Mutating a nanobody against a DUF721 protein

The target is a DUF721 domain-containing protein from a Planctomycetota bacterium, possibly just one domain of it. The site combines a helical surface, partly greasy and partly acidic, with a neighboring strand and loops.

Target sequence: MGDPTRAGDLLKGIIREVKAESRRGDLVDALEQVLGEQQSTHCTVRGFRSGKLVVEVDSSPLYAELSGFRREEIRERMNEILTKRKVASITFRMGGTGHV

Starting nanobody: EVQLVESGGGLVQPGGSLRLSCAASGRTFSINLMAWFRQAPGQEREFVAGINLYRDKLLYADSVRGRFTNSRDNSKNTLYLQMNSLRAEDTAVYYCAADEGLRLGDSFLASHFDYWGQGTLVTVSS

This is the structural model for those sequences.
Amino acid sequence: MGDPTRAGDLLKGIIREVKAESRRGDLVDALEQVLGEQQSTHCTVRGFRSGKLVVEVDSSPLYAELSGFRREEIRERMNEILTKRKVASITFRMGGTGHV
Amino acid sequence: EVQLVESGGGLVQPGGSLRLSCAASGRTFSINLMAWFRQAPGQEREFVAGINLYRDKLLYADSVRGRFTNSRDNSKNTLYLQMNSLRAEDTAVYYCAADEGLRLGDSFLASHFDYWGQGTLVTVSS
């Protein structure tokens, strides 16, 4: 279903600009900075709602490391980088089947 | 929730060109990744070209770099693949794929994509 009305067309550009800034690019950038290039290639941000960040990981050893040992470290380091929003919790989960 | 329909495949001679289209419908505003994959008979699907929409970044497999160009028409929710200098090795079924996730890094695997089209056949034959 389309979202705009004639009355809303002028605001569309402003809303898109705000949505672009809210596209969670800052979360991706912060997480990449914390994880580094090598680990980042295994990760996908799937959601962020009410401070809860969901990250999908496509490597079993990395998933075990991040979820078992580094969850709180990663959250804190991301929050040192982030300025617009803060991460209250991170959920890591295994994603995909493309390990082969 | 998102449907993808490919078109533009066909038979072309080596050195020729084709333009593939992927029309997206449904909740397309939530899509953050789009890509083309291809699959030749007896082979696994392989990445061809992709776009990371939240960074406006285009990515290409080495085998097609310089010959294929991804582009997008935002007004039509359509991803295009312009294929030039086609070779017999480019013969495959080409699939459009899309995903709502925000990938870290610069690599795309088929397992990263939830939405797939049905494919369009490209045959490059002399």

All structures and binding effects here come from computation, not measurement. Residues are numbered sequentially along each chain, without an antibody scheme.

The starting nanobody is the first lead. Its CDR3 loop lies along the target's strand, with Leu102 and Leu104 making backbone hydrogen bonds to target Val45 and Cys43, while CDR2 meets the helix carrying target Val28. Each candidate is made from the current lead and compared with it.

The first candidate carries L102V and L104K. Binder Leu102 rests against target Arg24, Val28 and Val45, while Leu104 nestles among target Val28, Leu31, Glu32, Ser40 and Cys43. The calculation strongly disfavors the pair. No reliable binding arrangement emerges, plausibly because lysine brings a charge into a largely nonpolar pocket.

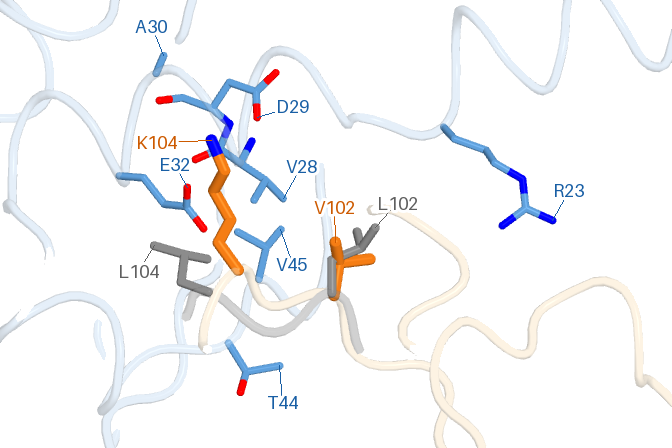
L104K and L102V overlaid on the lead's pose near target Val28, Glu32 and Val45, with old side chains gray, new ones orange and target residues blue. Dashes in these pictures mark polar contacts in a single prediction; the text follows the consensus of the predictions, so the two can differ.

Next come L109M and S111P in CDR3, where Leu109 grazes target Asp58 and Gly98, and Ser111 touches target Gly96. This candidate is predicted to bind more weakly. Met109 has no lasting contact and Pro111 meets target Asp58. The nanobody shifts, gaining a salt bridge from Asp114 to target Arg46 but losing Arg103's hydrogen bond to target Thr41. Proline's rigidity may distort the loop.

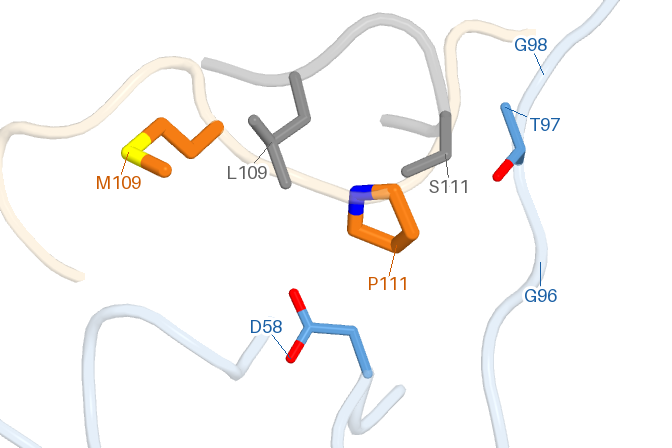
S111P and L109M beside target Asp58, Gly96 and Gly98.

L53I changes a CDR2 residue with no stable target contact, and L102I reshapes the leucine lying on target Arg24, Val28 and Val45. Predicted binding is essentially unchanged, so the lead stays. Ile102 keeps the backbone bond and its packing against Arg24 and Val28, which suggests it is an adequate substitute. In a shifted pose, binder Asp114 pairs with target Arg46 while binder Tyr54 leaves Val28.

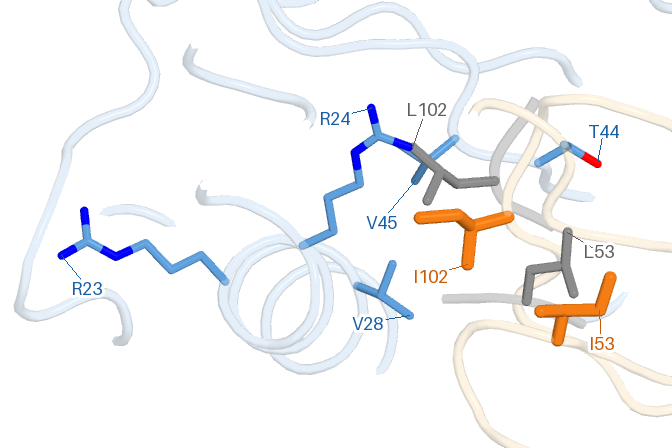
L102I and L53I with target Arg24, Val28 and Val45.

I31V trims a CDR1 residue lacking a steady partner, while L102R replaces the leucine on target Val28. Together they are expected to hurt badly. The nanobody cannot be placed with confidence, perhaps because a long, charged arginine suits that nonpolar patch poorly.

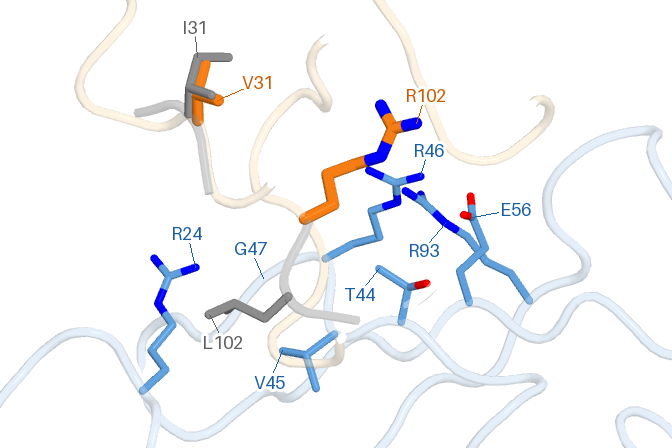
L102R and I31V overlaid on the lead's pose near target Arg24, Val45 and Arg46.

E100D shortens a CDR3 glutamate that brushes target Arg46, and L104V shortens the leucine in the pocket by target Leu31. Binding is predicted to be much weaker. The modelled complex is uncertain, but valine may be too short to fill the pocket.

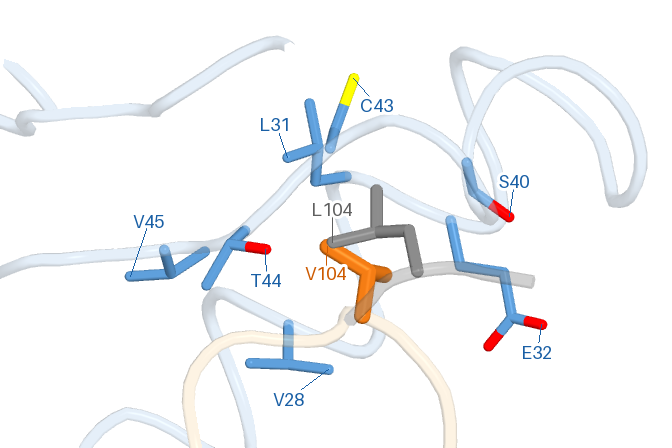
L104V among target Val28, Leu31, Glu32 and Cys43.

L53F enlarges the noncontacting CDR2 leucine, and L102V shrinks the one on target Arg24, Val28 and Val45. The calculation disfavors this combination. Phe53 reaches target Ile15, while Val102 keeps its backbone bond but packs only against Val28. As the pose moves, binder Tyr54 hydrogen bonds to target Asp29 and binder Arg103 pairs with target Asp58, but binder Arg55 loses its bridge to Asp29. The losses seem to outweigh the gains.

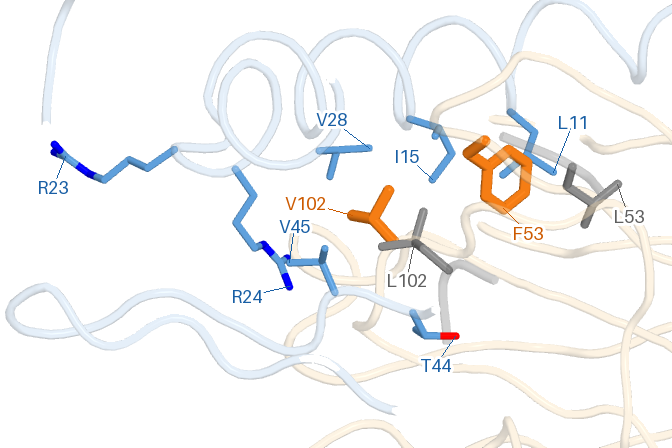
L102V and L53F with target Ile15, Val28 and Val45.

L104F puts an aromatic ring in place of the pocket leucine, and S107V alters a CDR3 serine with no regular contact. These mutations are predicted to impair binding severely. No convincing complex results, possibly because the ring is too bulky for the pocket.

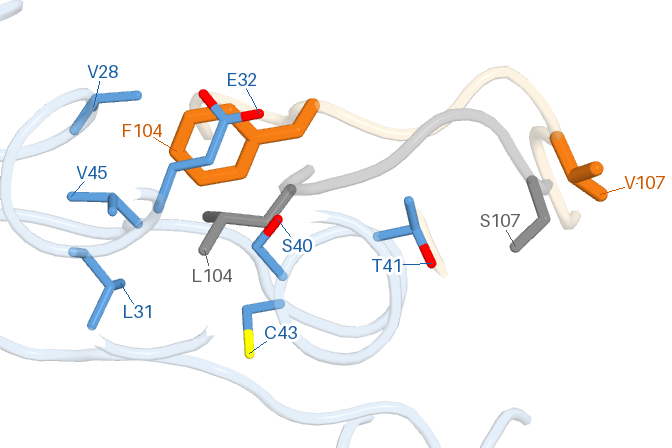
L104F and S107V near target Leu31, Ser40 and Cys43.

Y54R replaces the CDR2 tyrosine leaning on target Val28, while L109F enlarges the leucine skimming target Asp58 and Gly98. The pair is heavily disfavored by the calculation. Its contacts cannot be read reliably, though arginine may cover Val28 less well than a ring does.

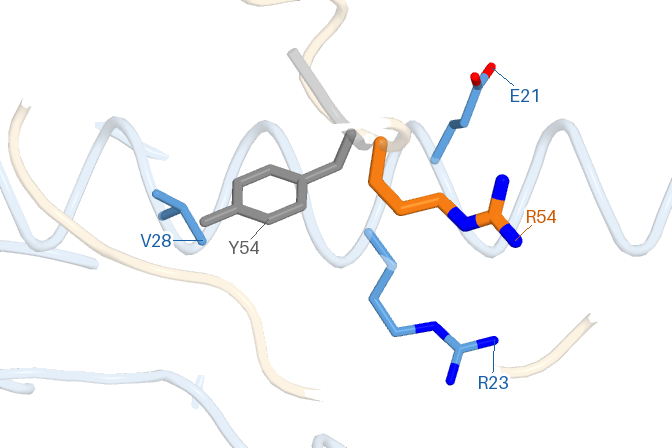
Y54R beside target Glu21, Arg23 and Val28.

Y54D changes the same tyrosine, alongside G105R at a glycine whose backbone hydrogen bonds to target Glu32. This candidate is predicted to bind far more weakly, and its placement is unresolved. Aspartate probably suits the greasy, acidic helix poorly, and a side chain at binder position 105 may crowd the loop.

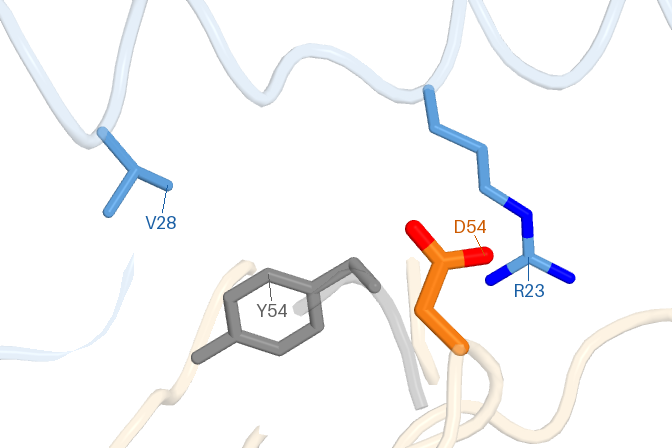
Y54D overlaid on the lead's pose near target Arg23 and Val28.

In R55Y with S111Q, the old CDR2 arginine forms salt bridges to target Asp29 and Glu32, and the serine touches target Gly96. The change is expected to hurt greatly. There is no dependable pose, and losing the positive charge facing those acids is a likely cause.

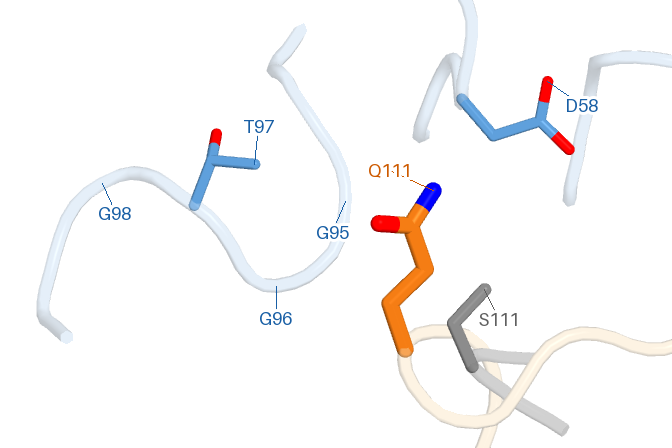
S111Q near target Asp58, Gly96 and Thr97.

R103T comes with S107Y at the noncontacting serine. Binder Arg103 hydrogen bonds to the backbone of target Thr41 and Cys43, and both bonds to and lies against target Thr44. The calculation sharply disfavors the candidate and settles on no clear pose. Threonine is probably too short to rebuild that network.

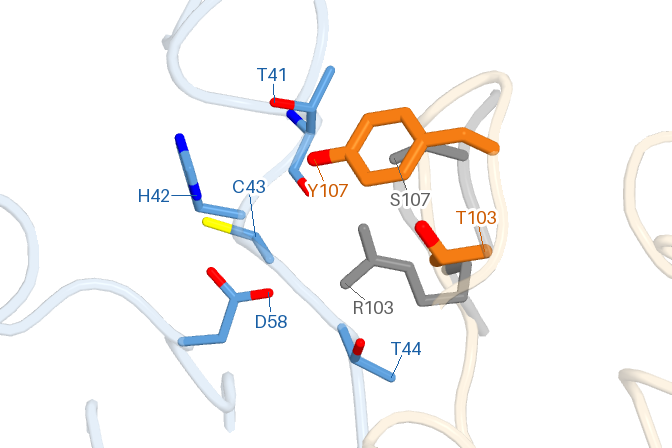
R103T and S107Y overlaid on the lead's pose near target Thr41, Cys43 and Thr44.

D99I replaces the CDR3 aspartate paired with target Arg46, and G101A adds a methyl where the loop skims target Thr44, Val45 and Arg46. Much weaker binding is predicted, with no trustworthy geometry. Isoleucine cannot make the salt bridge, and alanine may crowd the strand.

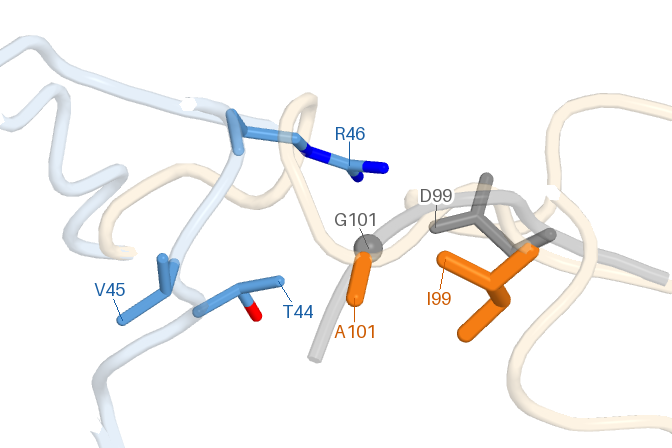
G101A and D99I overlaid on the lead's pose along target Thr44, Val45 and Arg46.

L104I moves the branch point of the pocket leucine, while G105N replaces the glycine bonded to target Glu32. The two are predicted to impair binding greatly. The pose is uncertain, so either the pocket is selective about shape or the loop needs glycine's flexibility, as far as one can infer.

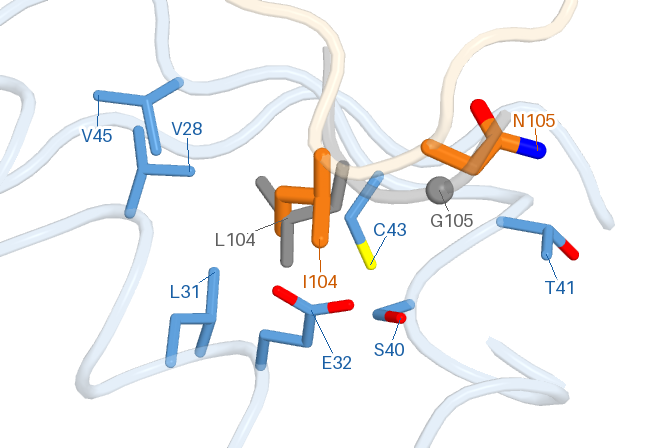
L104I and G105N among target Val28, Leu31, Glu32 and Ser40.

N32L alters a CDR1 asparagine without a lasting contact, and E100N neutralizes the glutamate at the edge of target Arg46. This pair is strongly disfavored by the calculation. No credible pose appears, and such slight original contacts do not explain why.

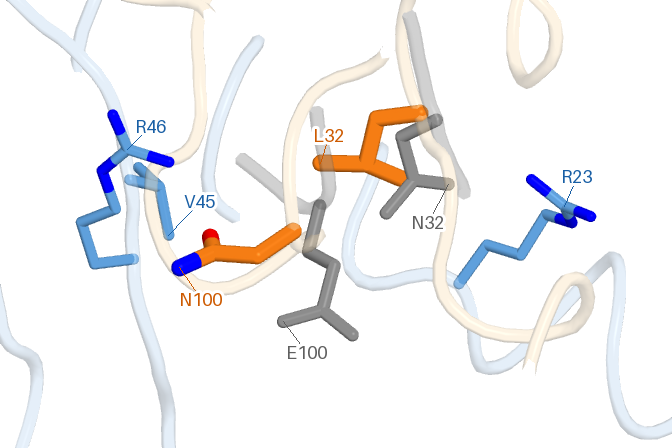
N32L and E100N overlaid on the lead's pose near target Arg23, Val45 and Arg46.

I31L swaps the noncontacting CDR1 isoleucine, and D114K reverses the charge of a CDR3 aspartate that only grazes target Arg46. The candidate is predicted to bind more tightly and becomes the current lead, carrying both mutations forward. The pose shifts, yet binder Leu31 still has no steady partner and Lys114 merely brushes target His99. These contacts leave the gain unexplained.

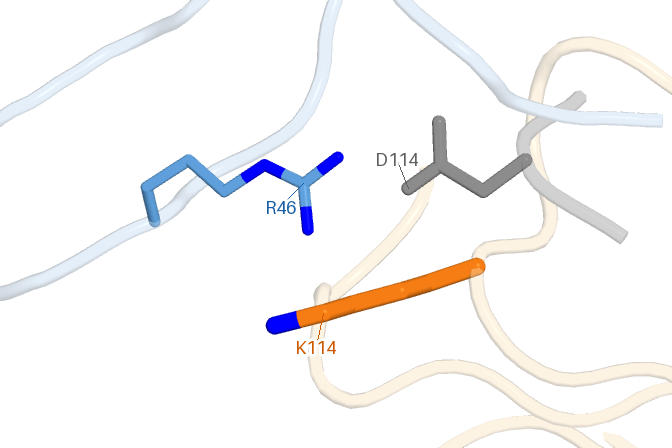
D114K near target Arg46.

On this lead, D99S replaces the partner of target Arg46, and R103N replaces the arginine bonded to target Thr41, Cys43 and Thr44. Together they are expected to hurt severely. The nanobody finds no reliable position, probably because short, neutral side chains cannot reproduce those polar links.

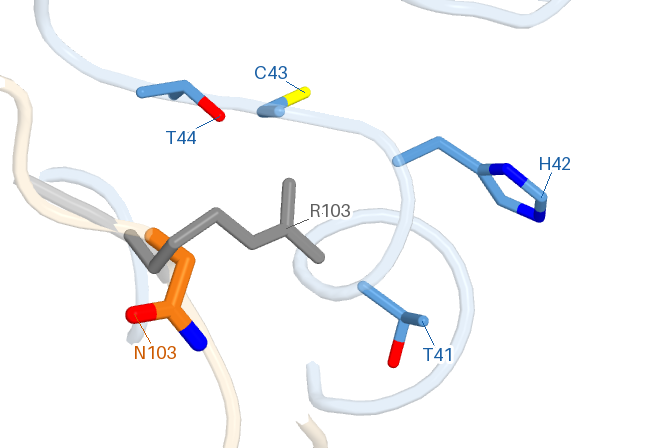
R103N beside target Thr41, His42, Cys43 and Thr44.

L102I returns with S111R. In the current lead, Leu102 touches target Arg24, Val28 and Val45, and Ser111 makes a backbone hydrogen bond to target Gly98. The calculation favors this candidate, and both mutations join the lead. Arg111 forms a salt bridge with target Asp58 and rests on Gly96. Ile102 retains Val28 and the backbone bond to Val45, while a shift costs binder Gly105 its bond to target Glu32. Since L102I made little difference alongside L53I, the new charge pair is a plausible reason, though no candidate isolates it.

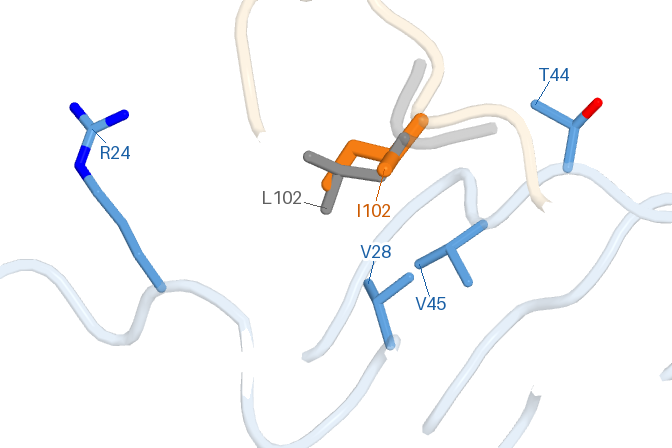
L102I with target Arg24, Val28, Thr44 and Val45.

R103E reverses the charge lying on target Thr44, and L104M puts an unbranched chain in the pocket by target Leu31. The result is predicted to bind far more weakly, with no well-defined pose. Glutamate cannot donate arginine's hydrogen bonds, and methionine may fit less snugly than leucine.

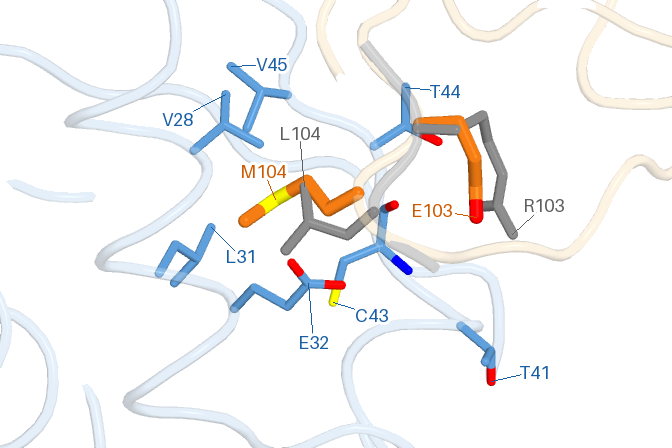
L104M and R103E overlaid on the lead's pose near target Leu31, Thr41 and Thr44.

The best design overall carries I31L, L102I, S111R and D114K. It is strongly favored by the calculation over the starting nanobody, although confidence in its modelled interface is only moderate.

Final nanobody: EVQLVESGGGLVQPGGSLRLSCAASGRTFSLNLMAWFRQAPGQEREFVAGINLYRDKLLYADSVRGRFTNSRDNSKNTLYLQMNSLRAEDTAVYYCAADEGIRLGDSFLARHFKYWGQGTLVTVSS

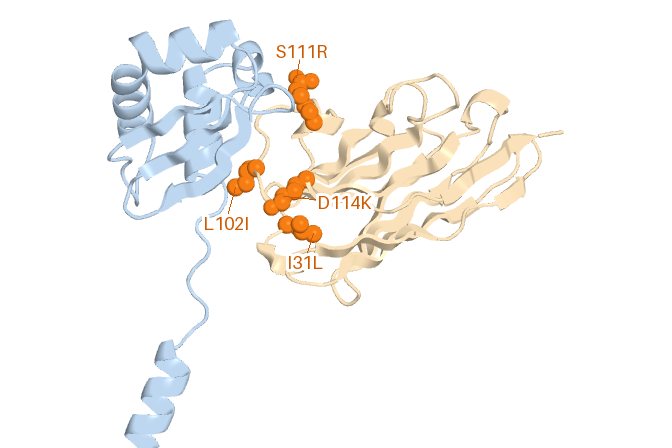
The final complex, with the target pale blue, the binder pale orange and side chains that differ from the start as orange spheres.

For this target, the predictions favor a CDR3 that hydrogen bonds along the strand at target Cys43 and Val45. Binder position 102 does best with leucine or isoleucine against target Val28, position 103 with arginine reaching target Thr41, Cys43 and Thr44, and position 104 with leucine in the pocket. Every candidate that replaces Leu104 is strongly disfavored, though each also carries a second mutation.

Around that core, the predictions favor binder Tyr54 on target Val28 and complementary charges: binder Arg55 facing target Asp29 and Glu32, binder Asp99 facing target Arg46, and binder Arg111 facing target Asp58, which also hydrogen bonds to binder His112. With the same caution about paired mutations, they argue against charges at binder positions 54, 102 and 104, against giving up Arg55, Asp99 or Arg103, and against changing Glu100 or the loop glycines at 101 and 105.